Q: What is the target, and where does the binder sit?

A: The target is a mycothiol acetyltransferase from Eubacteriales, possibly one domain of it. A 65-residue minibinder pairs its first strand with a target strand and rests against the neighbouring helices. All structures and binding effects here are computed predictions, not laboratory measurements.

Q: Here is the target: MFFLNYEYLEHWVNDERIHVLWCAGLLPWPLTREALDAFLERDAREWGGFAYVATEDDGKPIGFFLYSANVKENSGFLKFIVLDPELRGRGYGVRMIKLALKYAFEITGVTSVQLNVFQVNAAAMRCYEKAGLKVRAVEENAFRYREEIWARCNMVIVRS

And the starting binder: MRRRRFIIYMLPFFRRLTEEEKRELRRRLREILKRLREDEEDYDYVLVVVAPNLRIQVIKVRSND

Co-folded model of the target and the binder:
């Protein structure tokens, strides 16, 4: 299968906590196609960003992310990163991020790539660290989710 | 010999595709994968970029790592 249709993504983030960890509250819960389409159009217009799907060789969707290159800073920004929940813990995340980094460095030509991640998302933090990103900054009171206050980590990798 | 491939597709989520467009794009992607499997070059992954106008760009990357 060679397409991520909306229903795959909806299924992958069909849990409110996962949804918020994924989009940082920038999209409504529950997700709608209309809200996602509008966000992607704005992201393309404002940042030149584009959505990507990682697949296995047979075209089966395994993951999703947005990527944009900031021409002024010569830096790439990854966001809205999510895997099929059934594939978590099997190394797919590290592989997807490493390939996204190769695309960023070798094709879009940036000298660094960054992302933001909530500190409570320990699995994602470990995945990004294994891919070579390091915490650059922490915003301690970045987001409120119900009774919780989440810190947001900015993580970065520089091209060697 | 290494024939490991991990493919990234760039899909135009803000553009709805007709069922005919999906079928044709699937056909083209399967043909690309067939040619890649027959390719004897040693590379680690392939980027397949599908632009909003449905043009396809295939970028083979060899790991120097």
């Amino acid at each position: 299968m060679f397409f991520l249709n909306y229903e795959y993504l909806e299924h992958w983030v069909n849990d409110e906590r996962i949804h918020v960890l994924w989009c940082a509250g920038l999209l409504p819960w529950p997700l709608t196609r209309e809200a996602l389409d509008a966000f992607l159009e704005r992201d393309a217009r404002e940042w030149g960003g584009f959505a990507y799907v990682a697949t296995e060789d047979d075209g089966k969707p395994i993951g999703f992310f947005l990527y944009s290159a900031n021409v002024k800073e010569n830096s790439g920004f990854l966001k809205f990163i999510v895997l099929d929940p059934e594939l978590r813990g099997r190394g797919y995340g590290v592989r997807m991020i490493k390939l996204a980094l190769k695309y960023a460095f070798e094709i879009t030509g940036v000298t660094s790539v960054q992302l933001n991640v909530f500190q409570v998302n320990a699995a994602a933090m470990r995945c990004y660290e294994k891919a070579g990103l390091k915490v650059r900054a922490v915003e301690e009171n970045a987001f409120r989710y119900r009774e919780e206050i989440w810190a947001r980590c900015n993580m970065v990798i520089v091209r060697s | 010999m290494r024939r490991r491939r991990f493919i990234i597709y760039m899909l135009p989520f803000f553009r709805r595709l007709t069922e005919e467009e999906k079928r044709e794009l699937r056909r083209r992607l399967r043909e690309i994968l067939k040619r890649l499997r027959e390719d004897e070059e040693d590379y680690d992954y392939v980027l397949v970029v599908v632009a909003p106008n449905l043009r396809i760009q295939v970028i083979k990357v060899r790991s120097n790592d």

Each round edits the template, the best design so far. How does the first, Y9A+L25V+D65G, fare?

A: It scores level with the template, which stays. On the binder's first strand, A9 gives up tyrosine's packing against target F2 and T55 and its backbone hydrogen bond to V53. Helical V25 still meets target F3, while G65 loses a salt bridge to target K102. The contacts don't explain why these losses cost so little.

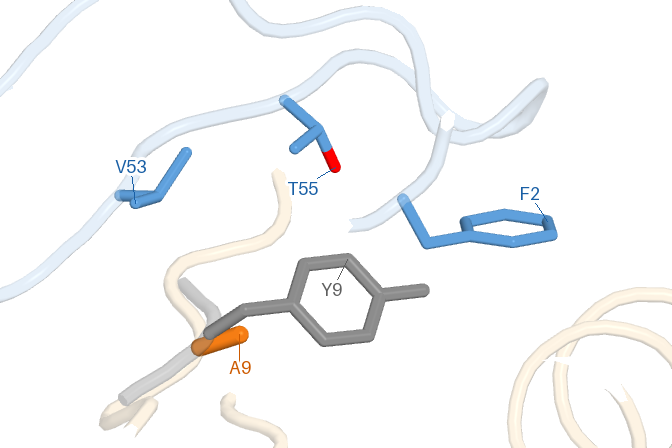
Y9A beside target F2, V53 and T55, with the old side chain gray, the new one orange and target residues blue. Throughout, dashed lines are the polar contacts of just the one model drawn; the text counts only contacts that most of the models share.

Q: What about L11F?

A: It is predicted to be tolerated, but is not kept. Leucine on the first strand lies against target F3 and V53, whereas phenylalanine only grazes A51 and Y52. Binder F14 reaches target A44, perhaps compensating.

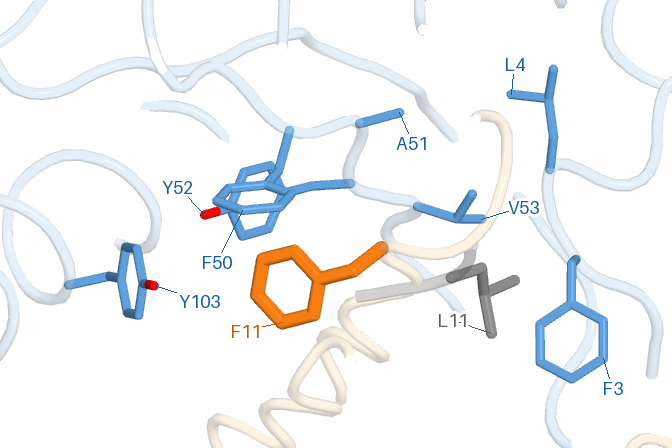
L11F near target F3, A51, Y52 and V53.

Q: And L11S+F13V+L47M?

A: Predicted binding is about the same, so the template stands. The smaller S11 and loop residue V13 shed most of their predecessors' hydrophobic packing, including that on target V53. On the second strand, M47 keeps target Y103 and adds L99.

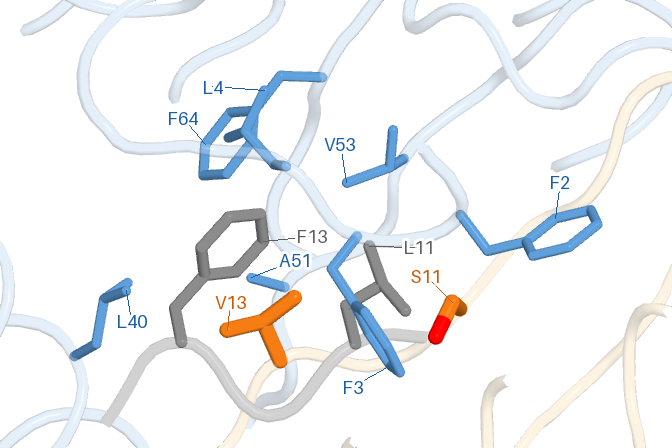
F13V and L11S near target F3, L40, A51 and V53.

Q: What does R4L+L11M+P52I do?

A: It scores about even and is set aside. The pose shifts, and binder position 4, previously just brushing target R95, forms a backbone hydrogen bond with D57. Meanwhile M11 loses target F3 and V53, and I52 loses proline's contact with target F50.

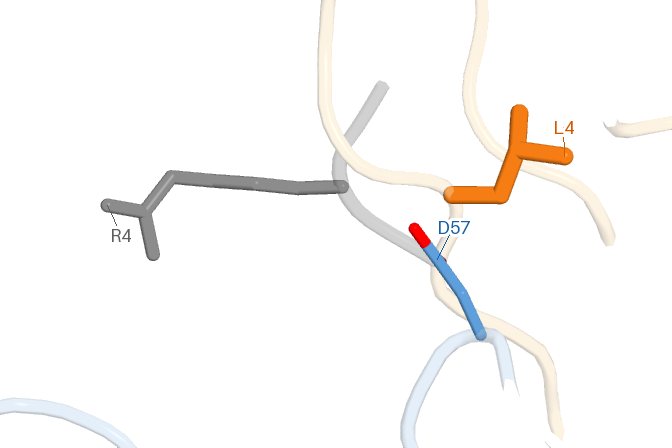
R4L beside target D57, with the old binder laid onto the new pose.

Q: How about F13Q+R16K+S63A?

A: These loop edits are predicted to be tolerated, leaving the template unchanged. Q13 trades some hydrophobic packing for hydrogen bonds to the target backbone at G49 and A51. K16 no longer sits near the like-charged target R33, and A63 loses only a faint contact with target K102.

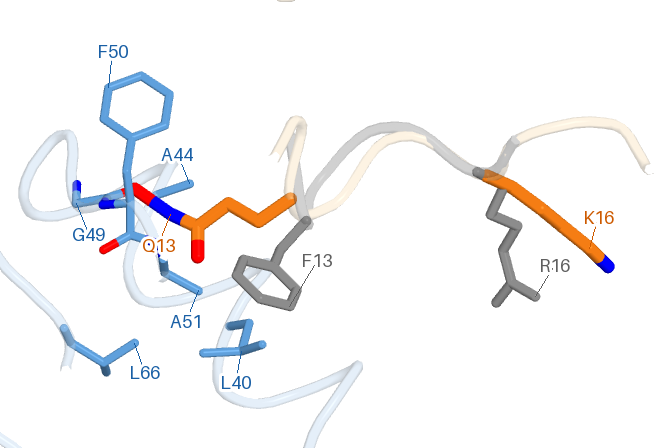
F13Q and R16K with target G49, F50 and A51, the old binder laid onto the new pose.

Q: What comes of I7V+Y9I+M10R?

A: This variant is expected to be a stronger binder and becomes the template. V7 and I9 preserve the backbone pairing with target T55 and V53, although I9 loses tyrosine's packing. R10 lies against target F50 and Y52, as methionine does, and binder R5 and R37 gain contacts with target D57. Branched residues like isoleucine favor strands, which may help, but no single edit can take the credit.

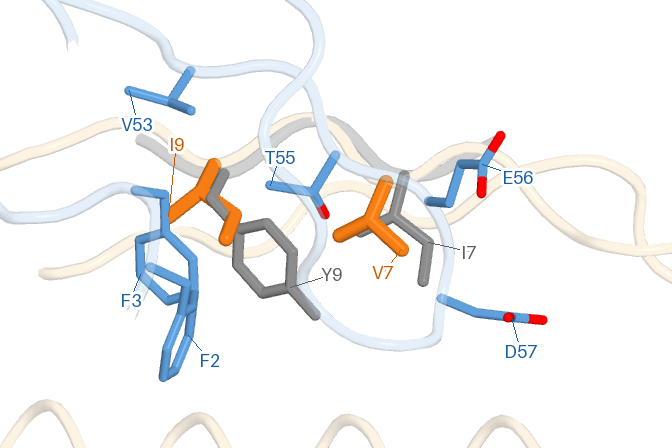
Y9I and I7V beside target F2, V53, T55 and D57.

Q: And R4Y+V7N+I9Y?

A: It scores below the template and is dropped. In the template, R4 makes salt bridges with target E56, D57 and D58, while V7 and I9 pair with the target strand. The variant cannot be placed reliably, so disruption of these contacts is only a possibility.

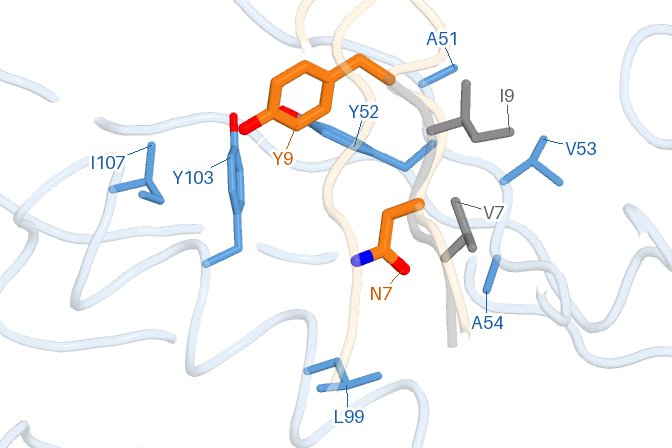
I9Y and V7N laid onto the earlier design's pose, near target Y52, V53 and L99.

Q: What happens with L33K alone?

A: The edit is predicted to be damaging, so leucine stays. This helix position rests on target D57, and lysine also reaches D58, but forms no salt bridge with either. Binder R5, V7 and R37 each lose a contact with that acidic loop, which may account for the decline.

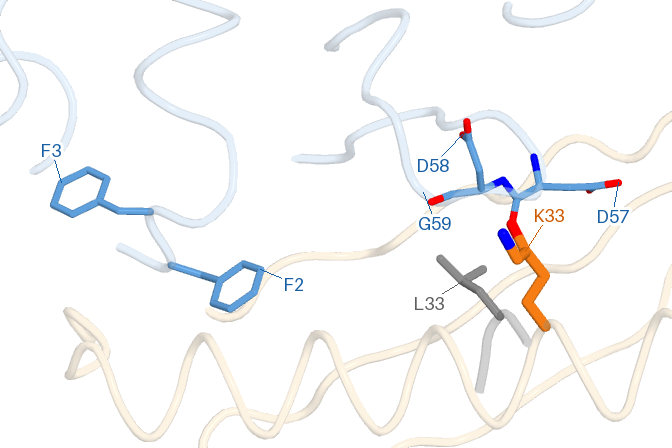
L33K beside target D57, D58 and G59.

Q: How does V7E+R30F+V61E do?

A: It is expected to be a much weaker binder and is discarded. Its placement is uncertain, leaving only the old contacts as clues: V7 touches target D57, R30 grazes target M1, and V61 meets target K102. Glutamate near D57 could be repelled, though this round does not isolate that effect.

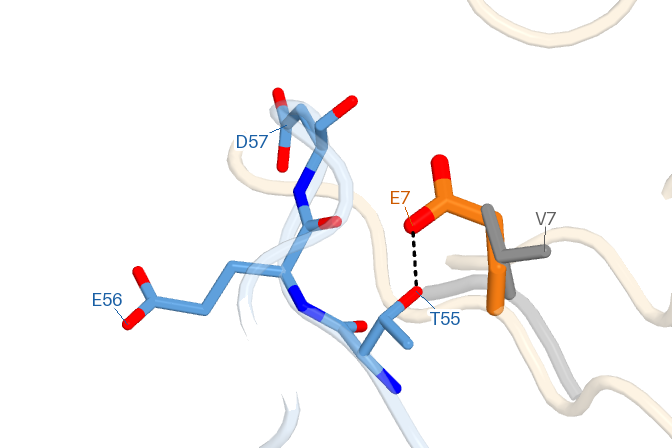
V7E with target T55, E56 and D57.

Q: And L11F+R30E+L33F?

A: It scores on a par with the template and is not adopted. F11 retains target L4 and the backbone bond to A51 but loses V53. E30 makes no lasting contact, and F33 adds target G59 to leucine's contact with D57.

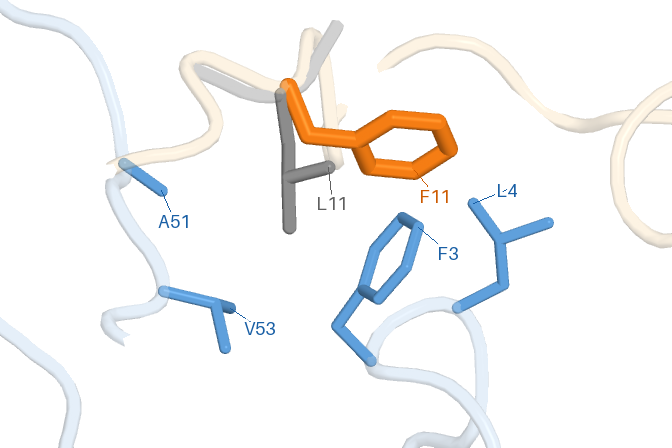
L11F among target F3, L4, A51 and V53.

Q: What about L33F by itself?

A: It is predicted to be advantageous and joins the template. The ring covers target D57 and G59, where leucine reaches only D57, and binder F6, I9 and L11 gain packing. A broad, flat side chain may fit well against the backbone exposed at glycine. The previous round's other edits apparently mask this benefit.

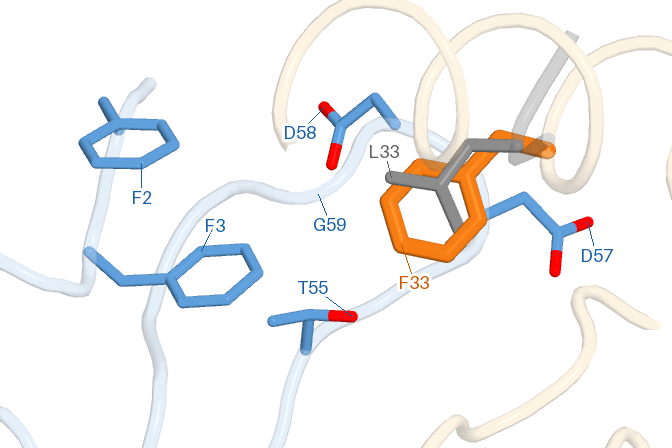
L33F beside target F3, D57 and G59.

Q: How does V7Y+K22L+R37Y compare?

A: It scores far below the template and is rejected. Y7 keeps the backbone bond to target T55 and adds contacts with E56 and D57. L22 swaps a like-charge approach to target R33 for packing on target M1 and L4, and Y37 still meets target D57. These local changes don't explain the drop, but binder R5 loses its backbone bond to target D57, suggesting disturbed pairing.

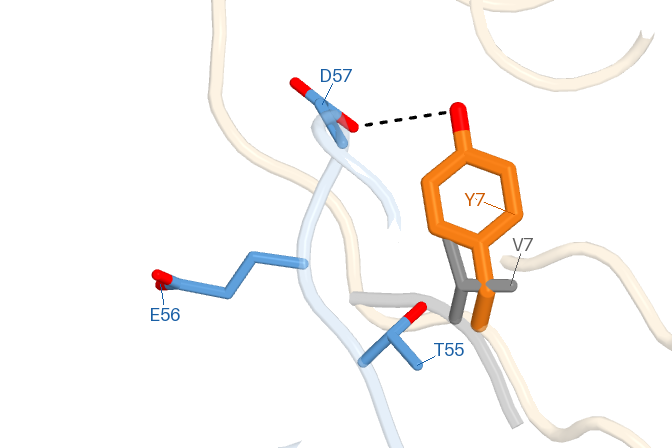
V7Y beside target T55, E56 and D57.

Q: And R4K?

A: A weaker binder is expected, so arginine remains. R4 lies against target E56, while lysine only skims D57 and R95. Charge is conserved, so reach or shape may matter, though probably depending on context, since leucine is tolerated here in an earlier combination.

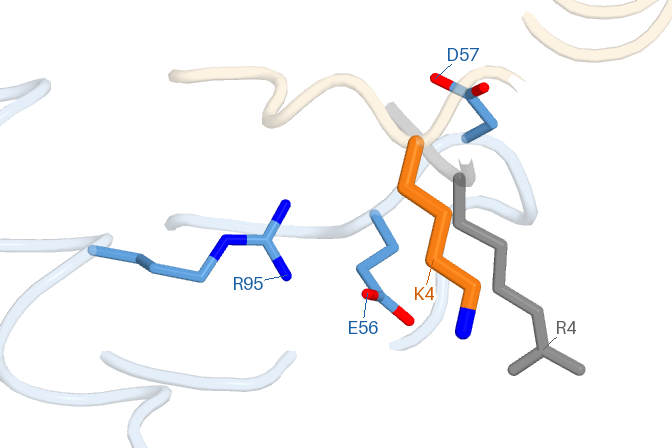
R4K near target E56, D57 and R95.

Q: What does R15Q do?

A: It scores far above the template and replaces it. Arginine in this binder loop has no stable partner, whereas glutamine packs against target D37 and E41 and hydrogen-bonds to E41. Binder R16 also gains a salt bridge to E41. The shorter side chain may let the loop settle against this acidic helix.

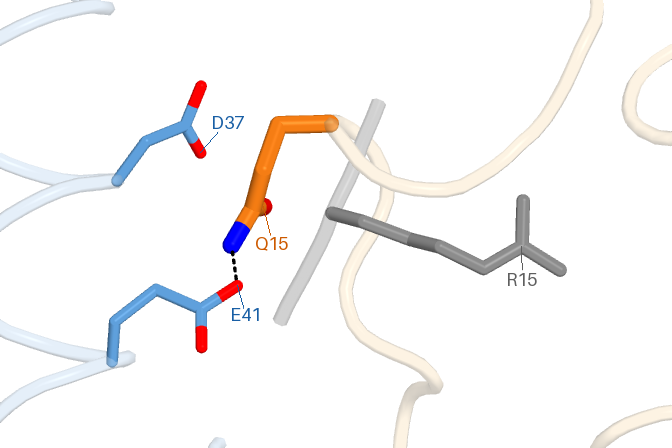
R15Q beside target D37 and E41.

Q: What about F13P+Q15L+Y45Q?

A: Together they are predicted to be advantageous, and all three carry forward. P13 meets target E41 and A44 instead of phenylalanine's L40, A44 and F50. L15 keeps the packing on target D37 and E41 without the hydrogen bond, suggesting that fit matters more than that bond. Q45 rests on target L99, which tyrosine hardly reaches. Their separate contributions are unknown.

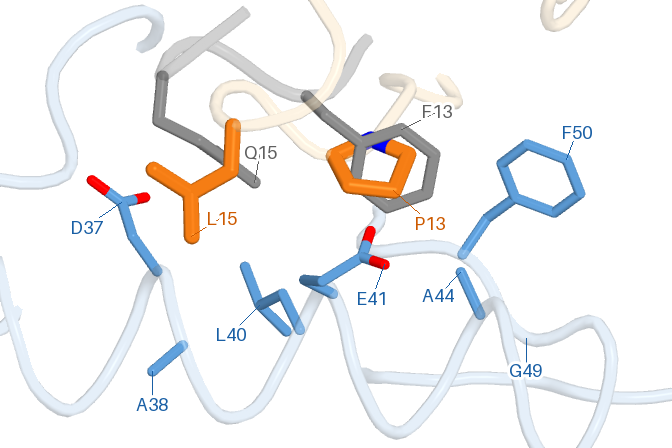
F13P and Q15L beside target D37, L40, E41 and A44.

Q: And L47I?

A: It is predicted to be tolerated, with no gain, so the template holds. Both isomers contact target L99 and Y103, although binder I8 loses some packing.

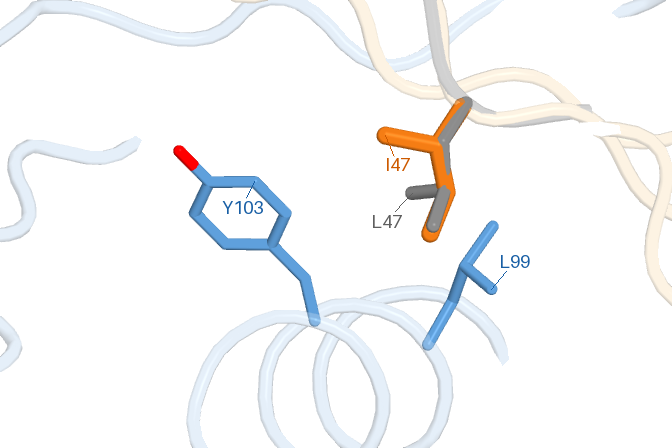
L47I beside target L99 and Y103.

Q: How does V7E+F14L+L36M fare?

A: The combination is predicted to be severely damaging and is not kept. E7 maintains the strand pairing and adds hydrogen bonds, but brings negative charge close to target D57. L14 exchanges target Y6 for F3, and M36 loses a marginal contact. Both rounds containing V7E fall sharply, which points to repulsion without proving it.

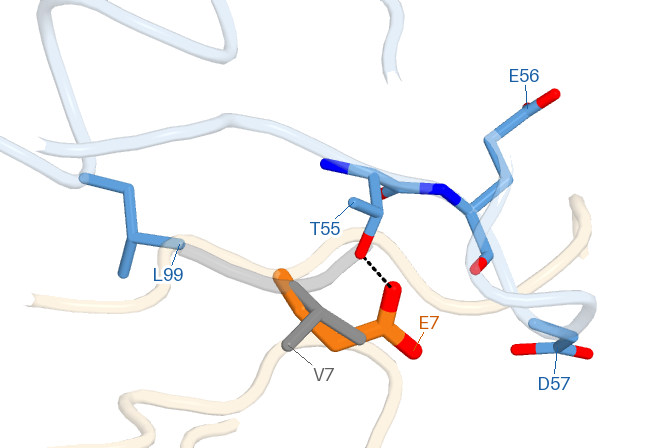
V7E near target T55, E56 and D57.

Q: Which design is best overall?

A: The one carrying I7V+Y9I+M10R+F13P+R15L+L33F+Y45Q, expected to be a much stronger binder than the start, with a confidently predicted interface: MRRRRFVIIRLPPFLRLTEEEKRELRRRLREIFKRLREDEEDYDQVLVVVAPNLRIQVIKVRSND

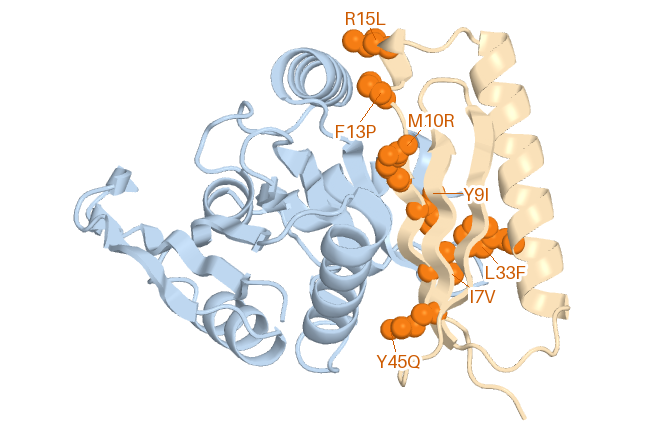
The final complex, with the target pale blue, the binder pale orange and side chains that differ from the start as orange spheres.

Q: What does this target want from a binder?

A: The predictions favor a strand whose backbone at binder positions 5, 7, 9 and 11 pairs with target D57, T55, V53 and A51. Hydrophobic side chains flank it: binder F6 and I8 against target A54, M96 and L99, and binder I9 and L11 against target F3.

At the target's E56–G59 loop, they favor arginine at binder positions 4 and 37 and phenylalanine at 33. At the helix bearing target D37 and E41, they favor glutamine or leucine at binder position 15, with R16 supplying a salt bridge. Binder positions 11, 13 and 47 accept several side chains.

They disfavor lysine at binder positions 4 and 33, so positive charge alone does not satisfy this acidic surface. Position 7 looks safest as valine or isoleucine, since every variant with asparagine, glutamate or tyrosine there is predicted to bind more weakly, though always alongside other edits.